An arginine on a strand just past a double-glycine turn marks this site on the Streptomyces sporulation protein YlmC, a member of the PRC-barrel domain family. The binder is an antibody Fv.

Target sequence: METTPVGTIAVGTLVIDTAGRRIGRFEDSLGGRCFLRPLGGGREWTVDPDHVRQATEAEILAAKVAAANARSTGAVR

Starting design: VH: QVQLVQSGAEVRKPGASVTVSCKTSGYTFTDYFTVWVRQAPGQGLEWMGVISPDDGFTYFAQKFKGRVTLTRDTSTSTVFMELSSLRSDDTAIYYCARHSRKRLGGTLVFLTDFWGQGTLVTVSS VL: DIVMTQSPLSLPVTPGEAASISCRSSQSLVRGKGYNYLDWYLQKPGQSPQLLIYLASNRYTGVPHRFSGSGSGTEFTLKISRVEAEDVGVYYCMQDYSPITFGQGTKVEIK

The predicted pose of the binder on its target:
Amino acid sequence: METTPVGTIAVGTLVIDTAGRRIGRFEDSLGGRCFLRPLGGGREWTVDPDHVRQATEAEILAAKVAAANARSTGAVR
Amino acid sequence: QVQLVQSGAEVRKPGASVTVSCKTSGYTFTDYFTVWVRQAPGQGLEWMGVISPDDGFTYFAQKFKGRVTLTRDTSTSTVFMELSSLRSDDTAIYYCARHSRKRLGGTLVFLTDFWGQGTLVTVSS
Amino acid sequence: DIVMTQSPLSLPVTPGEAASISCRSSQSLVRGKGYNYLDWYLQKPGQSPQLLIYLASNRYTGVPHRFSGSGSGTEFTLKISRVEAEDVGVYYCMQDYSPITFGQGTKVEIK
């Protein structure tokens, strides 16, 4: 998957933190840093722009399934 | 009140490493970035890098990549800066500073508002 | 990297007179709703830098009203309406639109 320049990513886009191997929602960028939010909300975390790409449809689906499974077992993230 | 208190002056030979500590108080350590800035004698300010103490994120100026390491100890609210492979032109005062991320009217803003007292690192043969 | 260029680099002033310091960036510092990501710092002799102005024109808490900032895009100015002895030191502009860079500094001293 080719990376998309961070300056073209719309707020709210689901993205992958490739260094942390974690999906999140793109919130903003400033000062050479990207700020992502967990899908369930909560505290933003910081990522190097070189480690951010848009999530694929398969990755989005997998994240939604994982969230649904966590709720059914009482584990929430 | 907000304070950043740095460790004392250091003298090193070329090729060595140095670690400067920055102990913070008066604010929630994990809510704020810490930036490191240095100043060679008679020269201007030069940004080195930034650390987020809650998730461990670090980002460095290109000039210092590979030679600088930033770490933190959340139990003591302390940031550590290590500079390796020292050269004589690394002689400088090294500052840590509190670097907050804020929203003003929904717009993301940084403020670098409280600075440590500085730590002189001298590198000489 | 965004290059920040200050002028003048040395500014001798008479107490009670105005002083003006310019800062030019190699790229526009405007984003969002028109905010300019340009800050001004003062480093008094023997001291750490202290924040004076953020977002080009906002005085930081406790900064005397004789300090004012203006400008937009790539050109910015710090003005001191009546210079006092305690205002001596080196003034730096800084941008954090991209990875932080500073201007070279402007040394203000009493002549």
């Amino acid at each position: 998957m080719e990376t998309t320049p961070v300056g073209t990513i719309a707020v709210g886009t689901l993205v992958i933190d490739t260094a942390g191997r974690r999906i999140g929602r793109f919130e903003d960028s400033l000062g050479g840093r990207c700020f992502l939010r967990p899908l369930g909300g909560g505290r933003e975390w910081t990522v190097d722009p070189d480690h951010v790409r848009q999530a694929t449809e398969a990755e989005i689906l997998a994240a939604k399934v994982a969230a649904a499974n966590a709720r059914s077992t009482g584990a929430v993230r | 009140q907000v304070q950043l208190v740095q460790s004392g002056a250091e003298v090193r030979k070329p090729g060595a490493s140095v670690t400067v500590s920055c102990k913070t108080s008066g604010y929630t350590f994990t809510d704020y970035f810490t930036v490191w800035v240095r100043q060679a004698p008679g020269q201007g300010l030069e940004w080195m890098g930034v650390i987020s103490p809650d998730d461990g994120f670090t980002y460095f100026a290109q000039k210092f990549k590979g030679r600088v390491t930033l770490t933190r100890d959340t139990s003591t609210s302390t940031v550590f800066m290590e500079l390796s492979s020292l050269r004589s032109d690394d002689t400088a005062i090294y500052y840590c500073a509190r670097h907050s991320r804020k929203r003003l009217g929904g717009t993301l803003v940084f403020l670098t508002d409280f600075w440590g007292q500085g730590t002189l690192v001298t590198v000489s043969s | 990297d965004i290059v920040m260029t200050q002028s003048p680099l040395s500014l001798p002033v008479t107490p009670g007179e105005a002083a003006s310091i310019s800062c030019r960036s190699s790229q526009s510092l405007v984003r969002g709703k028109g905010y300019n990501y340009l800050d001004w710092y003062l480093q008094k002799p023997g001291q750490s830098p202290q924040l004076l102005i953020y977002l080009a024109s906002n005085r930081y808490t406790g900064v005397p009203h004789r300090f004012s900032g203006s400008g937009s895009g790539t050109e910015f100015t710090l003005k001191i309406s009546r210079v006092e002895a305690e205002d001596v030191g080196v003034y730096y502009c800084m941008q954090d639109y991209s990875p932080i860079t500073f201007g070279q500094g402007t040394k203000v001293e009493i002549k």

That arginine is target R33. Around it, the target offers exposed backbone at G31 and G32, nonpolar surface at L30 and F35, another positive charge at R43, and the acids E27, D28, E44 and D48. Residues are numbered sequentially along each chain, not by an antibody scheme. All structures and changes in binding described here are computed, and none has been measured. Each trial starts from the best design so far, called the parent.

## Trial 1: CDR-H1

How does the design respond to heavy-chain F33L?

Result: The substitution is expected to reduce affinity greatly. The parent's phenylalanine rests against target F35 and T46, whereas the leucine variant yields no reliable model of the complex. A smaller, branched side chain probably covers this patch less well than a flat ring.

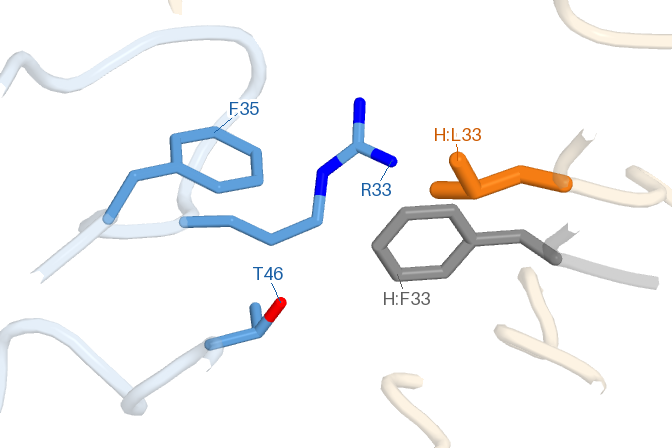
Heavy-chain F33L beside target R33, F35 and T46, with the old side chain gray, the new one orange and target residues blue. The close-ups each come from a single predicted structure, whose polar contacts are dashed; the description keeps to bonds found in a majority of the models.

## Trial 2: Across both chains

What happens when heavy-chain T30S and F57L are combined with light-chain D96N?

Result: Together they are expected to reduce affinity sharply. In the parent, heavy-chain F57 lies across target R33, T46, V47 and D48, while heavy-chain T30 and light-chain D96 use their backbones to hydrogen-bond with target R43 and G31, respectively. The variant cannot be placed with confidence. Since backbone bonds can survive a side-chain swap, the missing ring is a plausible cause, but its effect is not isolated.

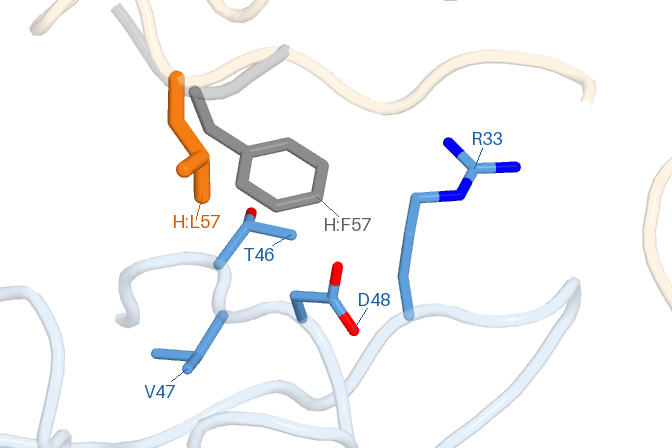
Heavy-chain F57L, overlaid on the parent's pose, with target R33, T46, V47 and D48.

## Trial 3: CDR-H2

What does heavy-chain F57G do?

Result: Glycine is expected to reduce affinity. The ring's contacts with target R33 and T46 through D48 disappear, and the antibody adopts a different pose in which the glycine only grazes target R43. This suggests that the ring helps set the binding orientation.

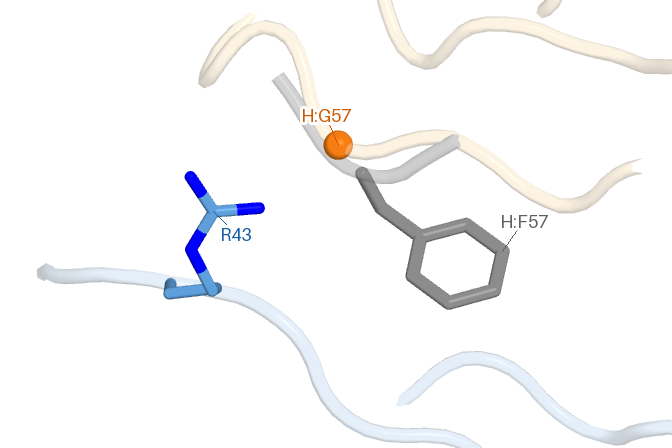
Heavy-chain F57G near target R43, with the parent overlaid on the new pose.

## Trial 4: Serine to aspartate

How does heavy-chain S52D fare?

Result: It is expected to enhance affinity, and the variant becomes the parent. Serine has no steady target contact, and aspartate only brushes target T46. Nearby, heavy-chain Y59 gains a hydrogen bond to the target G32 backbone and contact with target R33, while heavy-chain F33 loses its contact with target T46. The benefit may be indirect, as the aspartate's own contact hardly explains it.

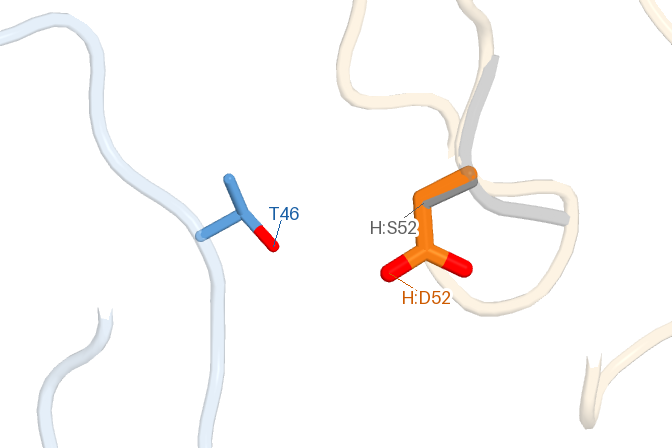
Heavy-chain S52D beside target T46.

## Trial 5: CDR-L3

What follows from light-chain D96Y?

Result: Tyrosine here is expected to reduce affinity substantially. The parent's aspartate shares a backbone-to-backbone hydrogen bond with target G31, and the variant has no dependable pose. Although that bond does not use the side chain, a bulky ring may disturb the loop that presents it.

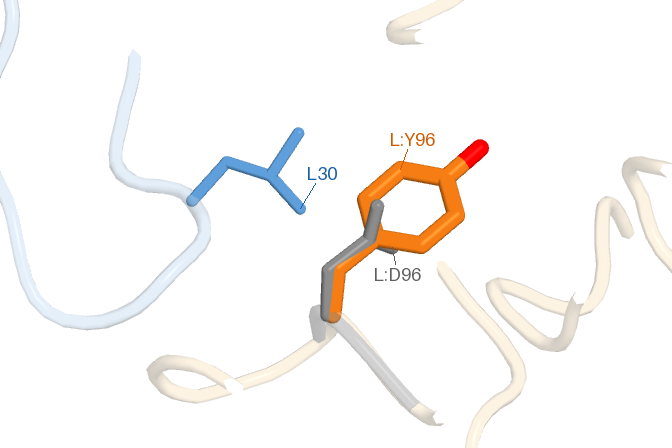
Light-chain D96Y, overlaid on the parent's pose, near target L30.

## Trial 6: CDR-H3

What is the effect of heavy-chain L108T?

Result: The change is expected to reduce affinity greatly. Leucine nestles against target D28, L30 and F35, but with threonine no convincing complex emerges. A short side chain bearing a hydroxyl close to the backbone may suit this largely nonpolar patch poorly.

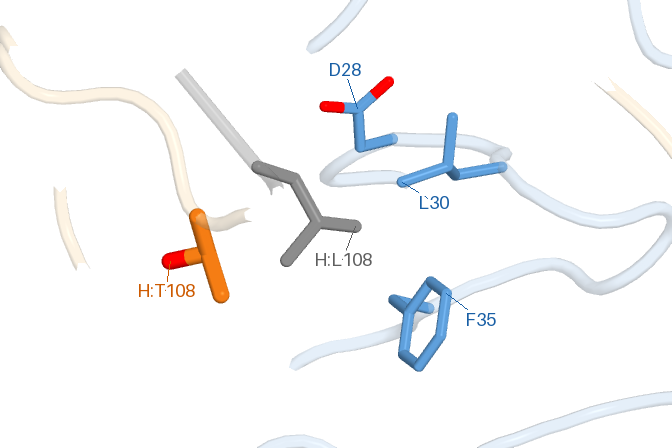
Heavy-chain L108T, overlaid on the parent's pose, with target D28, L30 and F35.

## Trial 7: Proline to methionine

Which way does light-chain P99M move the design?

Result: Methionine is expected to reduce affinity. Proline sits snugly against target G31 and G32, which methionine only skims. A glycine turn offers little pocket for a long side chain, so the compact ring probably fits better.

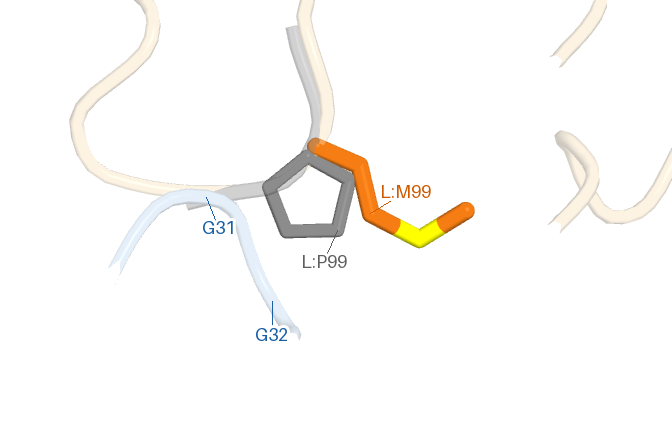
Light-chain P99M beside target G31 and G32.

## Trial 8: CDR-H2 and CDR-H3

What comes of heavy-chain F57I, Y59G and R103G together?

Result: The set is expected to reduce affinity by a wide margin. In the parent, heavy-chain F57 and Y59 cover the region around target R33 and D48. Heavy-chain R103 forms salt bridges with target D28 and E44, though it also lies near the like charge of target R37. The variant gives no trustworthy pose. Removing aromatic surface and charge at once may be too costly, but no single substitution can be blamed.

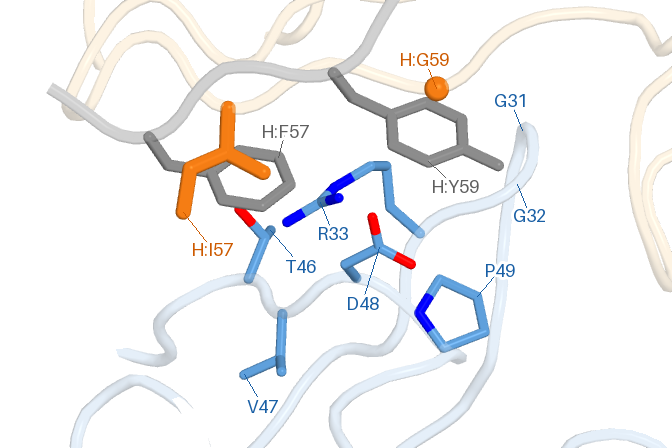
Heavy-chain F57I and Y59G with target G31 to R33 and T46 to P49.

## Trial 9: Tyrosine to lysine

How does heavy-chain Y59K compare with the parent?

Result: Lysine is expected to enhance affinity and is carried forward. It keeps tyrosine's hydrogen bond to the target G32 backbone, gives up contact with target R33, and replaces simple packing against target D48 with a salt bridge. That charge pairing is the likely gain. Elsewhere, heavy-chain F33 regains contact with target T46, and heavy-chain D52 hydrogen-bonds to the same threonine. Heavy-chain R103 loses both its bridge to target E44 and its unfavorable closeness to target R37.

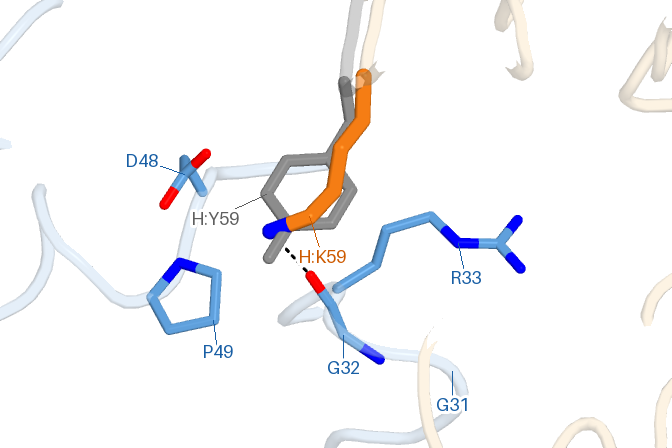
Heavy-chain Y59K among target G31, G32, R33, D48 and P49.

## Trial 10: Along CDR-H3

What do heavy-chain H99E, L108P and F110L do as a group?

Result: They are expected to enhance affinity, and all three pass into the parent. Heavy-chain E99 forms a salt bridge with target R33, where histidine offers a hydrogen bond. Packing narrows: heavy-chain P108 keeps only target D28, and heavy-chain L110 only target L30, both leaving target F35.

Heavy-chain R101 and R103 gain salt bridges to target D28 and E27, respectively. Meanwhile, light-chain R31 loses its bridge to target D28, heavy-chain D52 its bond to target T46, and heavy-chain K59 its packing against target G32. Better charge pairing may outweigh these losses, although the credit cannot be divided among the substitutions.

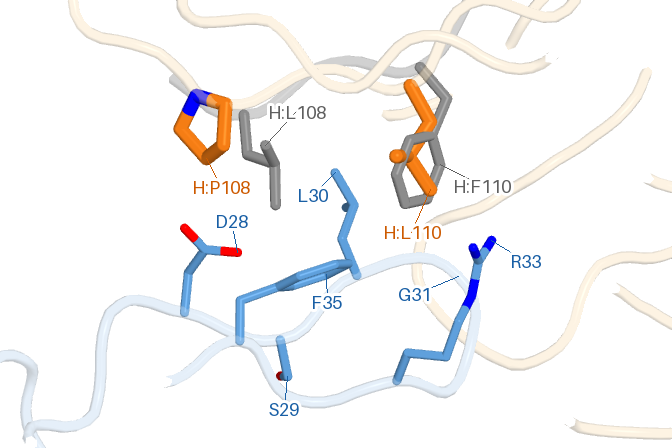
Heavy-chain F110L and L108P with target D28 to G31, R33 and F35.

## Trial 11: Across the heavy-chain loops

Where do heavy-chain F33I, D54P and P108V lead?

Result: This combination is expected to reduce affinity. Heavy-chain V108 adds contact with target L30, but heavy-chain I33 meets target F35 only lightly, and heavy-chain P54 cannot keep aspartate's salt bridge to target R43. Heavy-chain D52 picks up a bridge to that arginine and a hydrogen bond to target T46. Heavy-chain D31 trades its own bridge to target R43 for a backbone hydrogen bond, and heavy-chain R101 loses its bridge to target D28. The gains apparently fail to cover the losses.

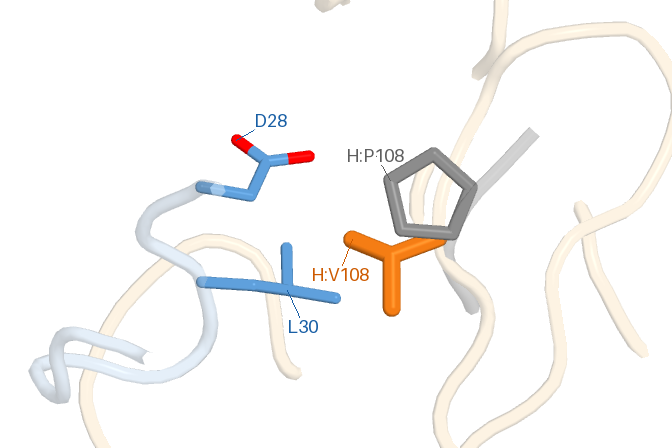
Heavy-chain P108V beside target D28 and L30.

## Trial 12: Phenylalanine to methionine

What difference does heavy-chain F57M make?

Result: The swap is expected to reduce affinity. Methionine still lies against target R33 and T46 but lacks the ring's contacts with target V47 and D48. Nonpolar character alone seems insufficient here, and the breadth of the ring probably matters.

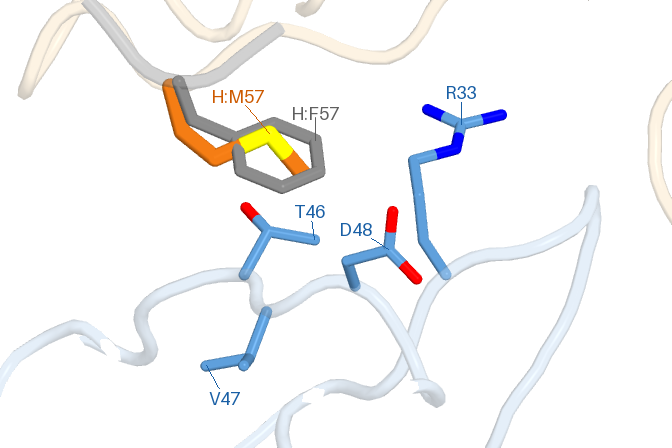
Heavy-chain F57M with target R33, T46, V47 and D48.

## Trial 13: CDR-H3 and CDR-L3

How does heavy-chain P108Y fare alongside light-chain Y97T and P99Q?

Result: Affinity is expected to stay about the same, so the parent is retained. Heavy-chain Y108 and light-chain Q99 touch target D28 and G32, respectively, more loosely than the prolines do. Light-chain position 97 remains at the fringe of target L30 and G31. Heavy-chain R103 loses its bridges to target E27 and D28, while light-chain R31 gains a bridge to target D28 and contact with target L30. These shifts may offset one another.

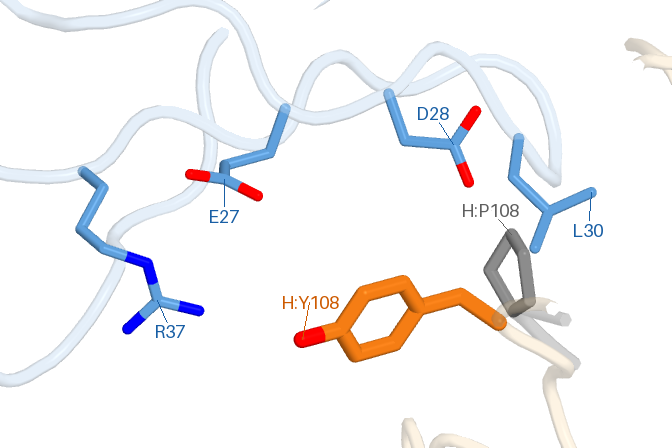
Heavy-chain P108Y among target E27, D28, L30 and R37.

## Trial 14: Serine to lysine

What does light-chain S98K bring?

Result: It is expected to leave affinity essentially unchanged and is not kept. Both side chains make only glancing contact with target G31 and G32, and the added charge finds no acidic partner.

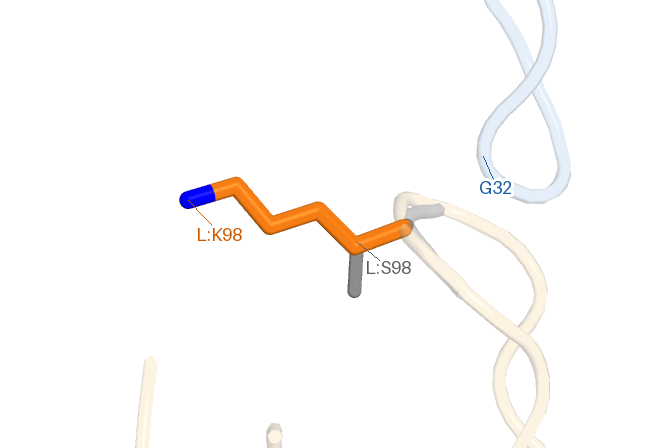
Light-chain S98K beside target G32.

## Trial 15: Isoleucine to histidine

What happens with light-chain I100H?

Result: Histidine is expected to reduce affinity. It hydrogen-bonds to target R33, which isoleucine only brushes. Heavy-chain R101 and R103 lose their bridges to target D28 as light-chain R31 gains one. Heavy-chain R103 also pairs with target E44, and light-chain Y97 gains a backbone bond to target G31. These mixed changes do not clearly explain the outcome, but they show that a new hydrogen bond need not improve a design.

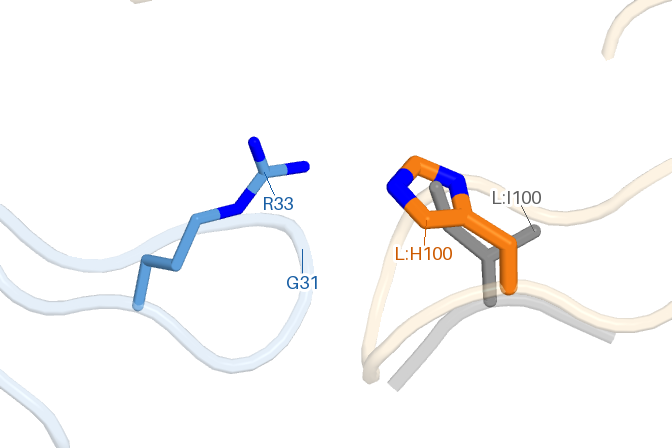
Light-chain I100H beside target G31 and R33.

## What the predictions favor

The best design comes from trial 10 and carries heavy-chain S52D, Y59K, H99E, L108P and F110L. Together, these substitutions are expected to enhance affinity greatly over the starting design.

Final design: VH: QVQLVQSGAEVRKPGASVTVSCKTSGYTFTDYFTVWVRQAPGQGLEWMGVIDPDDGFTKFAQKFKGRVTLTRDTSTSTVFMELSSLRSDDTAIYYCARESRKRLGGTPVLLTDFWGQGTLVTVSS VL: DIVMTQSPLSLPVTPGEAASISCRSSQSLVRGKGYNYLDWYLQKPGQSPQLLIYLASNRYTGVPHRFSGSGSGTEFTLKISRVEAEDVGVYYCMQDYSPITFGQGTKVEIK

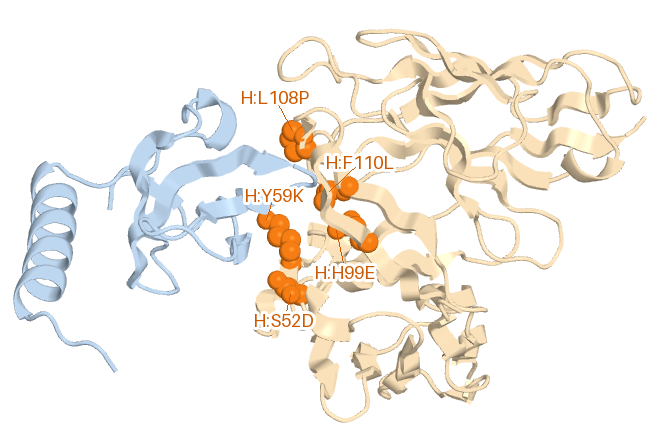
The final complex, with the target pale blue, the binder pale orange and side chains that differ from the start as orange spheres.

The predictions favor aromatic rings at heavy-chain positions 33 and 57, the first against target F35 and the second across target R33 and T46 through D48. Around these they favor complementary charges: heavy-chain K59 for target D48, heavy-chain D31 and D54 for target R43, and heavy-chain R101 and R103 for the acidic patch of target E27, D28 and E44. Heavy-chain E99 complements target R33, though its support comes only in combination with heavy-chain P108 and L110. Aspartate is also preferred to serine at heavy-chain position 52, despite having no steady target contact in the final model.

At the target's glycine turn, the models favor keeping light-chain D96 for its backbone bond and light-chain P99 for its compact fit. They disfavor replacing either key ring with a smaller or more flexible side chain, putting threonine at heavy-chain position 108, or introducing light-chain Y96, M99 or H100 beside the turn.